The target, a MarR family transcriptional regulator from Alphaproteobacteria: MSKRLSDSVPGLNAAFTFELSTAGRKMRRLFDGVVREHGLTLSRARALLLLSGHRTWTQAELADALDVEPPSVVRLLDGLERQGMISRSAVEGDRRAKHIELTEPARVQIGHMEEISATVRSRLLEGIDPEDLKIALAVLRQVVSNAEAARSDDADLTAPPADGKDHVRAQ

The starting design, an 80-residue minibinder: SQRYLNLMFELSLLFDKLEELLQFGPDTDFEQAKRVLSKILSTIRQIDEIGGYEEAKPFIEEDMEYAIKLAKEAIEAARQ

Backbone model:
């Protein structure tokens, strides 16, 4: 079934995007199960991992990185602060911006999550030829780039096609 | 057939969004989650209207079962 679908360009495109969506959801479900065993929600774990990098973050930057609406990130950060995992401080010269910093308890928790994440990734990628993985990575990077370009050109995607009725519905 | 594939893809994206929202646990925006669920149900009805429900049913049931599990956990966590 899927092998025949992948033998043409339109069929390959459909198969690829379906499998990409499926793989992403299955991976997220696996991570969610594991982080819950450590007393975290997936969203809190993802926020902590982002914050563990070598930069400081504002709330707005973190919301953008997590691709969530501002009320959701506010709730998330309030929860992390109540757990003692982060602190927030004002940015000099901007009363509305706050830097988000990890506490020492959070850094310990992040170390454990990073070890688990590495194990989960190793299990997910088991049996894949490294050369195939390199090719897939390049493809995925191009897909991400194309999606970002398409978002910038949103009007083109939402415009009705000039002959849509005859071409689309005829199959 | 093309309308069925388009509806199934839309449904997949909606379940993805619902799961993402519910994985906030105690931090879940339940009003937004309800709105997404409403769109899911509308999309399922459209699939049924074109005769696709029996084919879609195993996928819908798997995704809905997982979403219900997440919702129960999120609701319980929010009560803590």
């Amino acid at each position: 079934m899927s092998k025949r679908l992948s033998d043409s360009v339109p069929g390959l495109n459909a198969a690829f995007t379906f499998e990409l969506s499926t793989a992403g959801r299955k991976m997220r479900r696996l991570f969610d199960g594991v982080v819950r065993e450590h007393g975290l929600t997936l969203s809190r774990a993802r926020a902590l991992l982002l914050l563990s990098g070598h930069r400081t973050w504002t709330q707005a930057e973190l919301a953008d990185a997590l691709d969530v609406e501002p009320p959701s990130v506010v709730r998330l950060l309030d929860g992390l602060e109540r757990q003692g995992m982060i602190s927030r401080s004002a940015v000099e010269g901007d009363r509305r911006a706050k830097h988000i910093e990890l506490t020492e308890p959070a850094r310990v928790q992040i170390g454990h999550m990073e070890e688990i994440s590495a194990t989960v990734r190793s299990r997910l990628l088991e049996g894949i030829d490294p050369e195939d993985l390199k090719i897939a990575l390049a493809v995925l990077r191009q897909v991400v780039s194309n999606a970002e370009a398409a978002r910038s050109d949103d009007a083109d995607l939402t415009a009705p096609p000039a002959d849509g009725k005859d071409h689309v519905r005829a199959q | 057939s093309q309308r069925y594939l388009n509806l199934m893809f839309e449904l997949s994206l909606l379940f993805d969004k619902l799961e993402e929202l519910l994985q906030f646990g105690p931090d879940t925006d339940f009003e937004q989650a309800k709105r997404v669920l409403s769109k899911i149900l509308s999309t399922i009805r459209q699939i049924d209207e074109i005769g696709g429900y029996e084919e879609a049913k195993p996928f819908i049931e798997e995704d809905m079962e997982y979403a219900i599990k997440l919702a129960k956990e999120a609701i319980e966590a929010a009560r803590q």

The site is mostly helical and rich in arginine. Target R25, R28, R29 and R36 lie along one stretch, together with S21 and the acidic D32. Target L5, V9, F18, L42, V68 and L76 offer nonpolar surface. The binder meets the site mainly through helices 1 and 3 and the loop after helix 1.

All structures and outcomes described here are model predictions, and none comes from an experiment. Each mutant is built on the baseline, the best design so far, and compared with it. Mutations carry forward only when the mutant becomes the new baseline.

Q: What happens when the binder takes Q23W at the end of helix 1, with G25K and D27E in the following loop?

A: Predicted affinity is lower. In the baseline, binder Q23 hydrogen-bonds to target R28, G25 grazes target T41, and D27 forms a salt bridge with target R44. The model cannot place the mutant reliably, so there are no new contacts to explain the loss.

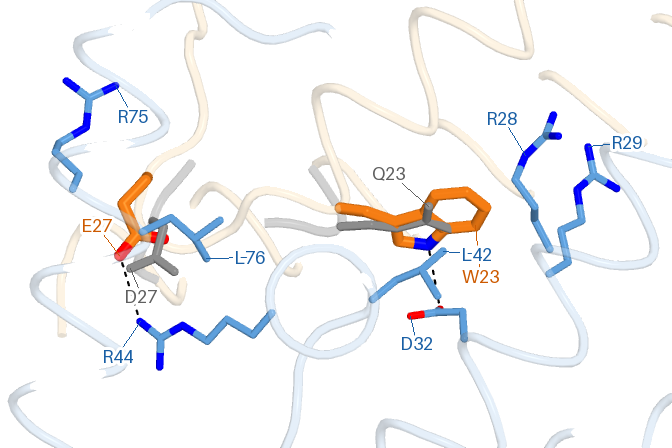
Q23W and D27E near target R28, D32, L42, R44 and R75, with old side chains gray, new ones orange and target residues blue. Each close-up shows one of several predicted models, with close polar atoms joined by dashes; only those that persist from model to model count as bonds in the text.

Q: What about Q23M, paired with D63R in helix 3?

A: This mutant is predicted to bind better and becomes the baseline. M23 gives up glutamine's hydrogen bond but lies against target R28, R29, D32 and L42, while binder E20 gains a salt bridge to target R28. R63 trades salt bridges with target R25 and R29 for a position among like charges. Flexible, nonpolar methionine may fit well enough to outweigh that repulsion, though the pair does not separate the two effects.

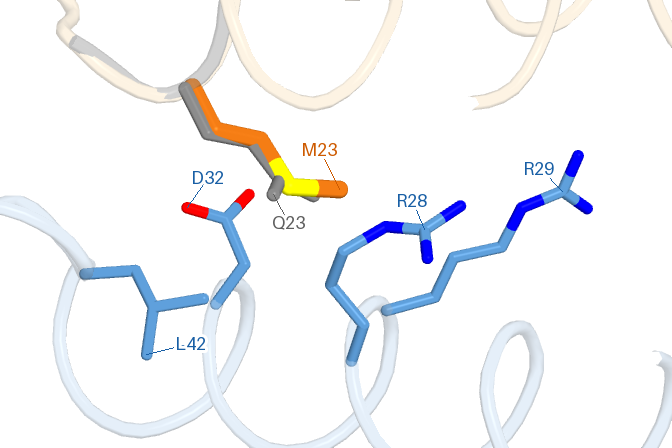
Q23M among target R28, R29, D32 and L42.

Q: How do S12D and D16N in helix 1 fare alongside E73R in helix 3?

A: Together they are expected to enhance affinity, and all three join the baseline. Where S12 has no stable partner, D12 hydrogen-bonds to target S21 and touches target L5. N16 replaces a salt bridge to target R28 with a hydrogen bond. Position 73 switches its salt bridge from target R36 to D32, while still resting against R36. No single mutation can take the credit here.

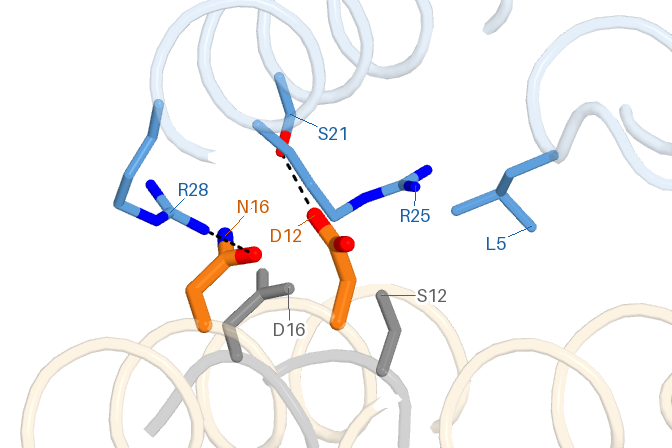
S12D and D16N with target L5, S21, R25 and R28.

Q: Suppose the loop takes D27N and helix 3 takes L70Y?

A: The pair is computed to be unfavorable. Neutral N27 loses the salt bridge to target R44, although it makes backbone-mediated hydrogen bonds with target S72, R75 and L76. Y70 only brushes the target, where L70 has no lasting contact, and binder N16 loses its bond to target R28. The missing charge pair is one plausible cause.

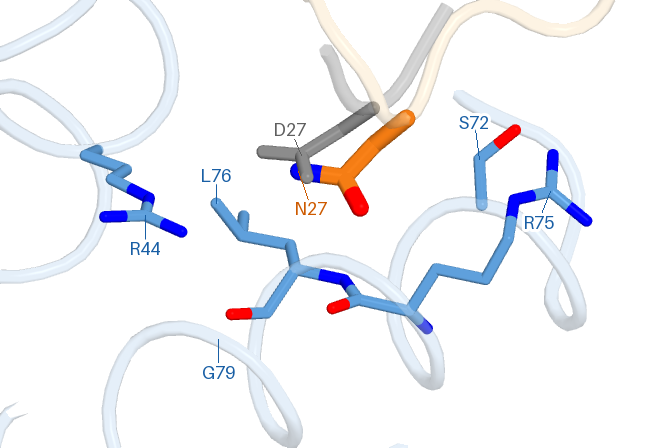
D27N beside target R44, S72, R75 and L76.

Q: What does Q32R do in helix 2?

A: It is expected to reduce affinity. Binder Q32 skims target E69 and S72, whereas R32 forms a salt bridge with E69. That looks like a gain, so the contacts do not account for the result.

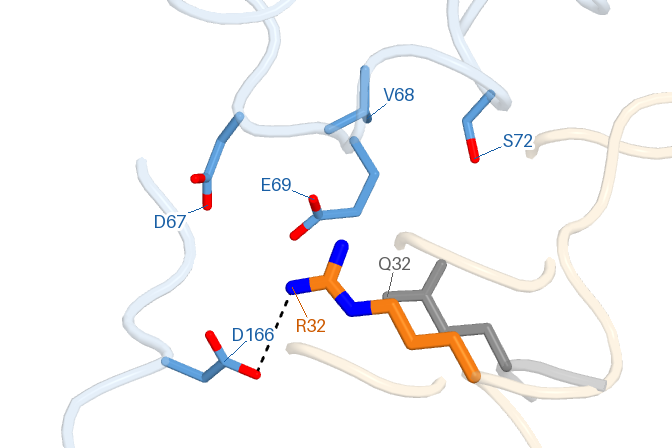
Q32R near target D67, V68, E69 and S72.

Q: And F24Y in helix 1, combined with R73M in helix 3?

A: By the model, this mutant is less likely to bind. Y24 keeps phenylalanine's contacts with target S43 and V68 but loses L76, perhaps because a hydroxyl suits this largely nonpolar patch poorly. M73 still leans on target R36 but cannot form a salt bridge with target D32. Either change could be responsible.

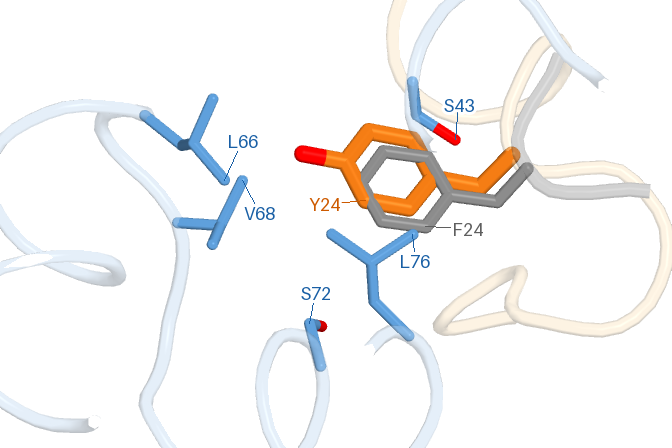
F24Y with target S43, V68, S72 and L76.

Q: What follows from R73A alone?

A: Predicted affinity drops. Alanine loses the salt bridge to target D32 and hardly reaches target R36, and binder F59 leaves target L5. This suggests that arginine's reach and charge are useful here, despite the positive neighbor.

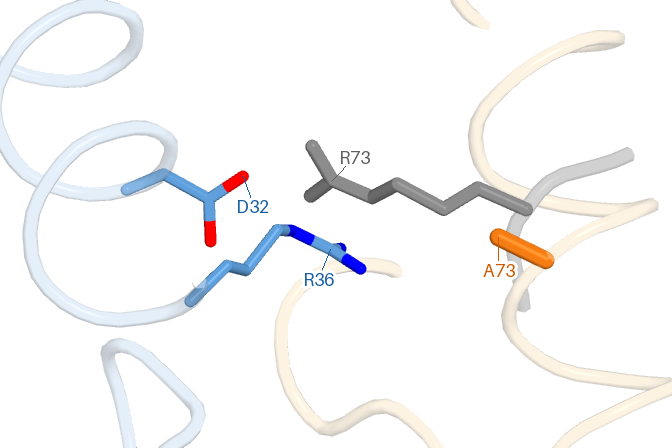
R73A beside target D32 and R36.

Q: How does the design respond to R63Y in helix 3?

A: Predicted affinity is higher, and Y63 enters the baseline. Tyrosine rests against target R25 as arginine does, without bringing a positive charge close to target R25, R28 and R29. Relief of that repulsion is the likely benefit. Elsewhere, binder M8 reaches target F18, binder F59 reaches target K3, and binder R35 pairs with target E69.

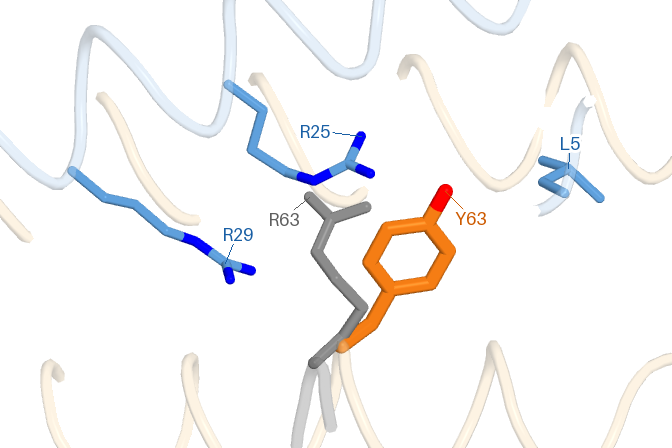
R63Y with target L5, R25 and R29.

Q: Staying in helix 3, what comes of E62D with L70Y?

A: The mutant is predicted to bind worse. Binder E62 forms a salt bridge with target R29, which the shorter D62 scarcely reaches. Position 70 makes only glancing contact as either leucine or tyrosine. The lost reach is a reasonable suspect, although L70Y cannot be cleared.

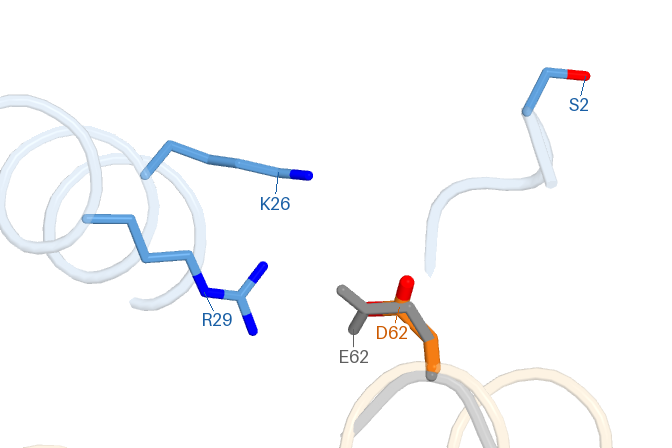
E62D near target S2, K26 and R29.

Q: What is the effect of M23D in helix 1?

A: Predicted affinity is far lower. D23 gains a salt bridge to target R28 and still touches L42, but it loses methionine's contact with target R29 and sits close to the negative D32. Lost packing and charge repulsion probably outweigh the new pair.

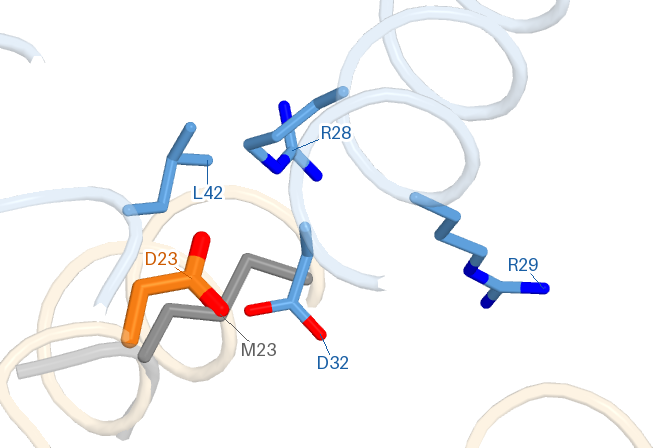
M23D among target R28, R29, D32 and L42.

Q: One turn earlier in that helix, what about E19G?

A: This is computed to be strongly unfavorable. E19 lies against target R25 and forms salt bridges with both R28 and R29, and glycine keeps none of this. The bridges from binder R35 to target E69 and from binder E62 to target R29 also vanish. The glutamate appears to anchor the interface, and glycine may also destabilize the helix.

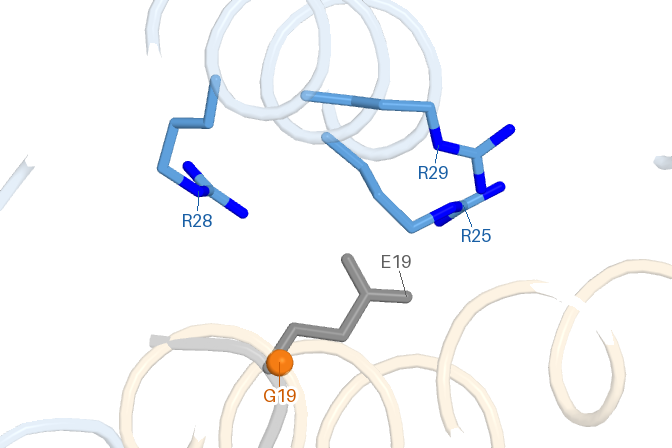
E19G facing target R25, R28 and R29.

Q: What does F9K do near the start of helix 1?

A: Predicted affinity is essentially unchanged, and the baseline keeps F9. Both side chains lie against target F18. Lysine's long hydrocarbon stem may stand in adequately for the ring.

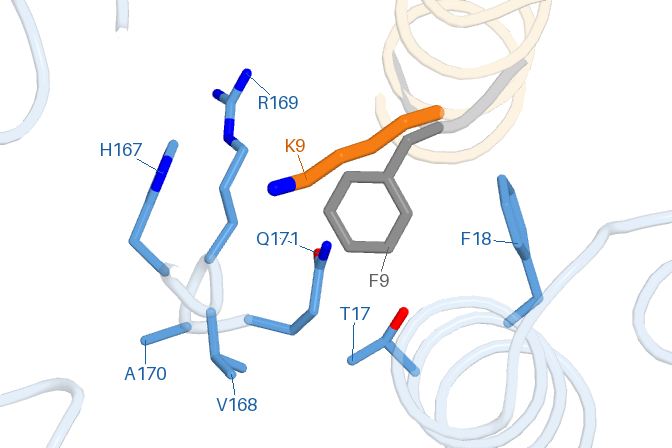
F9K beside target T17 and F18.

Q: Suppose E10I in helix 1 accompanies Q32R in helix 2?

A: The combination is expected to reduce affinity. Neither residue at position 10 engages the target steadily. R32 now only grazes target E69, against which Q32 rests, and binder R35 loses its salt bridge to E69. Binder K17 also loses a hydrogen bond to the backbone of target D67. The outcome agrees with Q32R alone, though E10I may contribute.

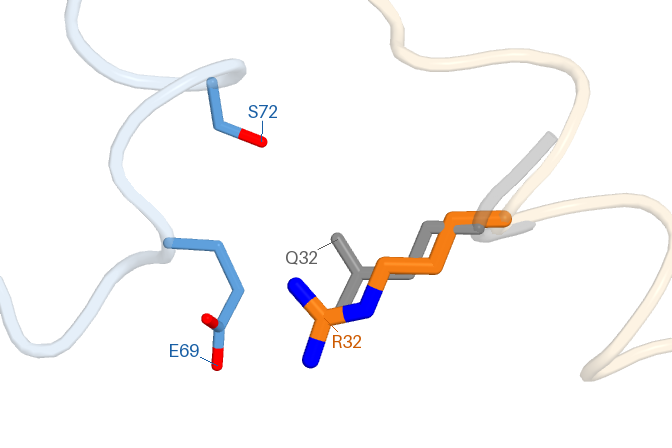
Q32R with target E69 and S72.

Q: How does D12E fare in helix 1?

A: It is predicted to bind much worse. E12 keeps the hydrogen bond to target S21 but loses the salt bridge that D12 makes with target R25 in this baseline. Binder L5, M8 and E19 lose packing contacts too. Since the charge is the same, the extra methylene presumably spoils the local geometry.

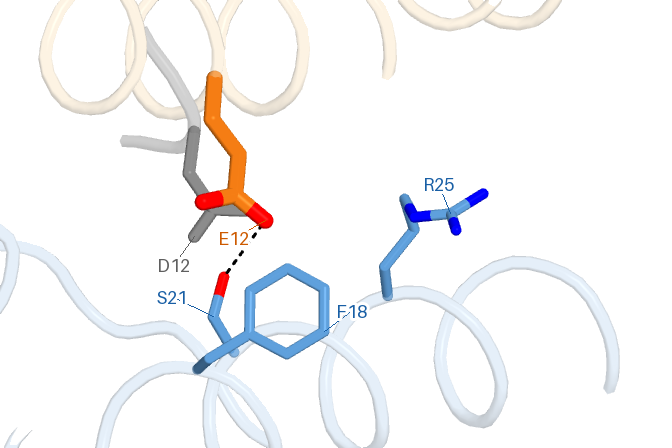
D12E near target F18, S21 and R25.

Q: And E62R in helix 3?

A: The model makes this mutant far less likely to bind. The salt bridge to target R29 disappears, and R62 finds no stable partner. Binder L5, M8 and F59 also lose contacts near the target's N-terminus. A positive side chain seems poorly suited to this basic surface.

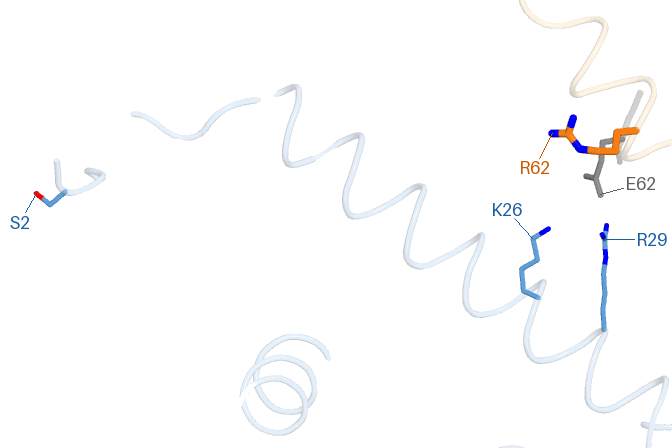
E62R with target S2, K26 and R29.

Q: What results from E10R and E20Q in helix 1, together with Y63R in helix 3?

A: Predicted affinity is lower. Position 10 stays out of steady contact. Q20 still touches target R28, but loses both the salt bridge to it and a like-charge approach to target D67. R63 again puts positive charge beside target R25, R28 and R29. That fits the earlier preference for tyrosine, without isolating it as the cause.

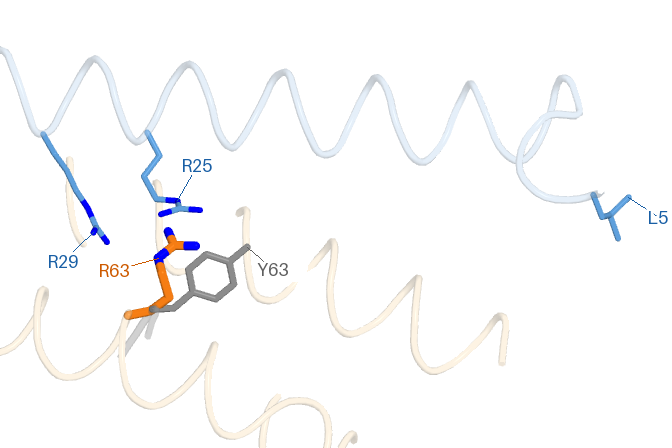
Y63R beside target L5, R25 and R29.

Q: What if helix 1 takes both D12A and E19S?

A: They are expected to reduce affinity sharply. A12 touches target F18 instead of bonding to S21 and R25, and S19 loses glutamate's hold on target R25, R28 and R29. Removing both acids probably leaves these arginines poorly matched, though each mutation's share is unknown.

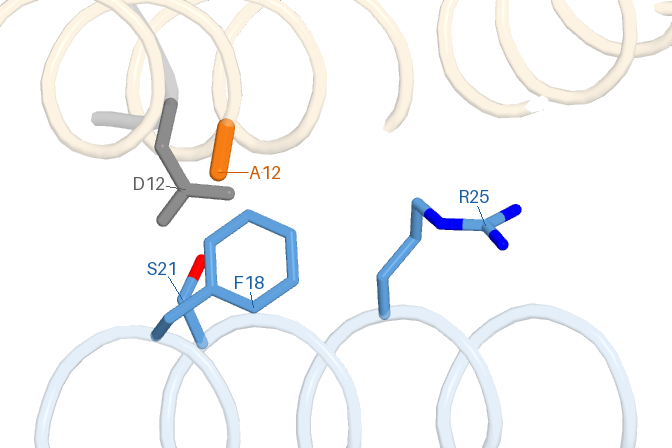
D12A with target F18, S21 and R25.

Q: What happens with D12S, which restores the starting residue?

A: It is computed to be highly unfavorable. S12 hydrogen-bonds to target S21 and R25 and touches F18, but cannot make aspartate's salt bridge to R25. Binder F59 also shifts from target K3 and R4 toward F18. Neutral hydrogen bonds apparently cannot replace a well-placed carboxylate here.

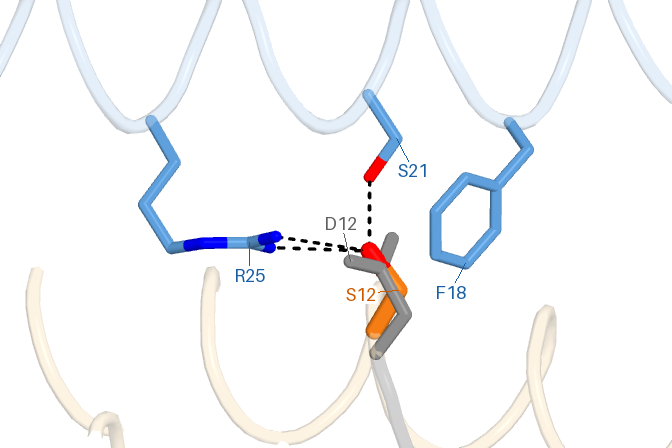
D12S near target F18, S21 and R25.

The best design overall is the baseline established by R63Y. It differs from the start by S12D, D16N, Q23M, D63Y and E73R, and it is predicted to bind far better, with a confidently modelled interface.

Its sequence: SQRYLNLMFELDLLFNKLEELLMFGPDTDFEQAKRVLSKILSTIRQIDEIGGYEEAKPFIEEYMEYAIKLAKRAIEAARQ

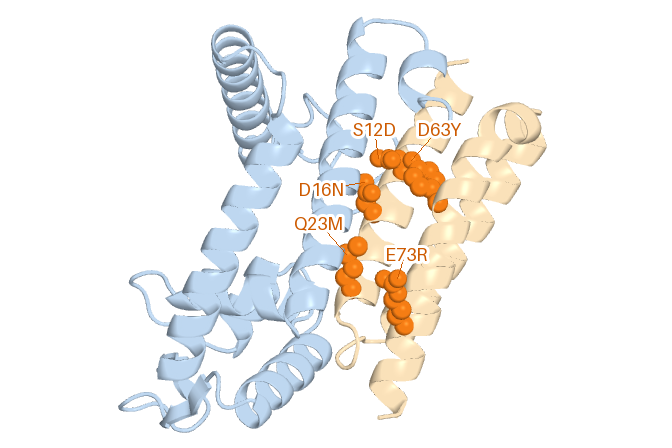
The whole final complex, with the target pale blue, the binder pale orange and side chains that differ from the start as orange spheres.

What, then, does this target want? The predictions favor precisely placed acids facing its arginines: binder D12 at target S21 and R25, binder E19 at target R28 and R29, and binder E62 at target R29. Length appears to matter as well as charge, most clearly at position 12, where glutamate cannot replace aspartate.

Around those acids, the predictions favor uncharged packing, with methionine at binder position 23 and tyrosine rather than arginine at 63. Arginine is preferred at 73, although its salt bridge to target D32 is absent from the final model. Keeping binder F24 and D27 is supported only by mutants with several changes, while position 9 accepts either phenylalanine or lysine.

By the model, the changes to avoid in the binder are removing the acids at 12, 19 or 62, placing aspartate at 23, and choosing arginine at 32 or 62. A new salt bridge alone does not ensure higher predicted affinity, so each one should be weighed against the neighboring charges and the packing it replaces.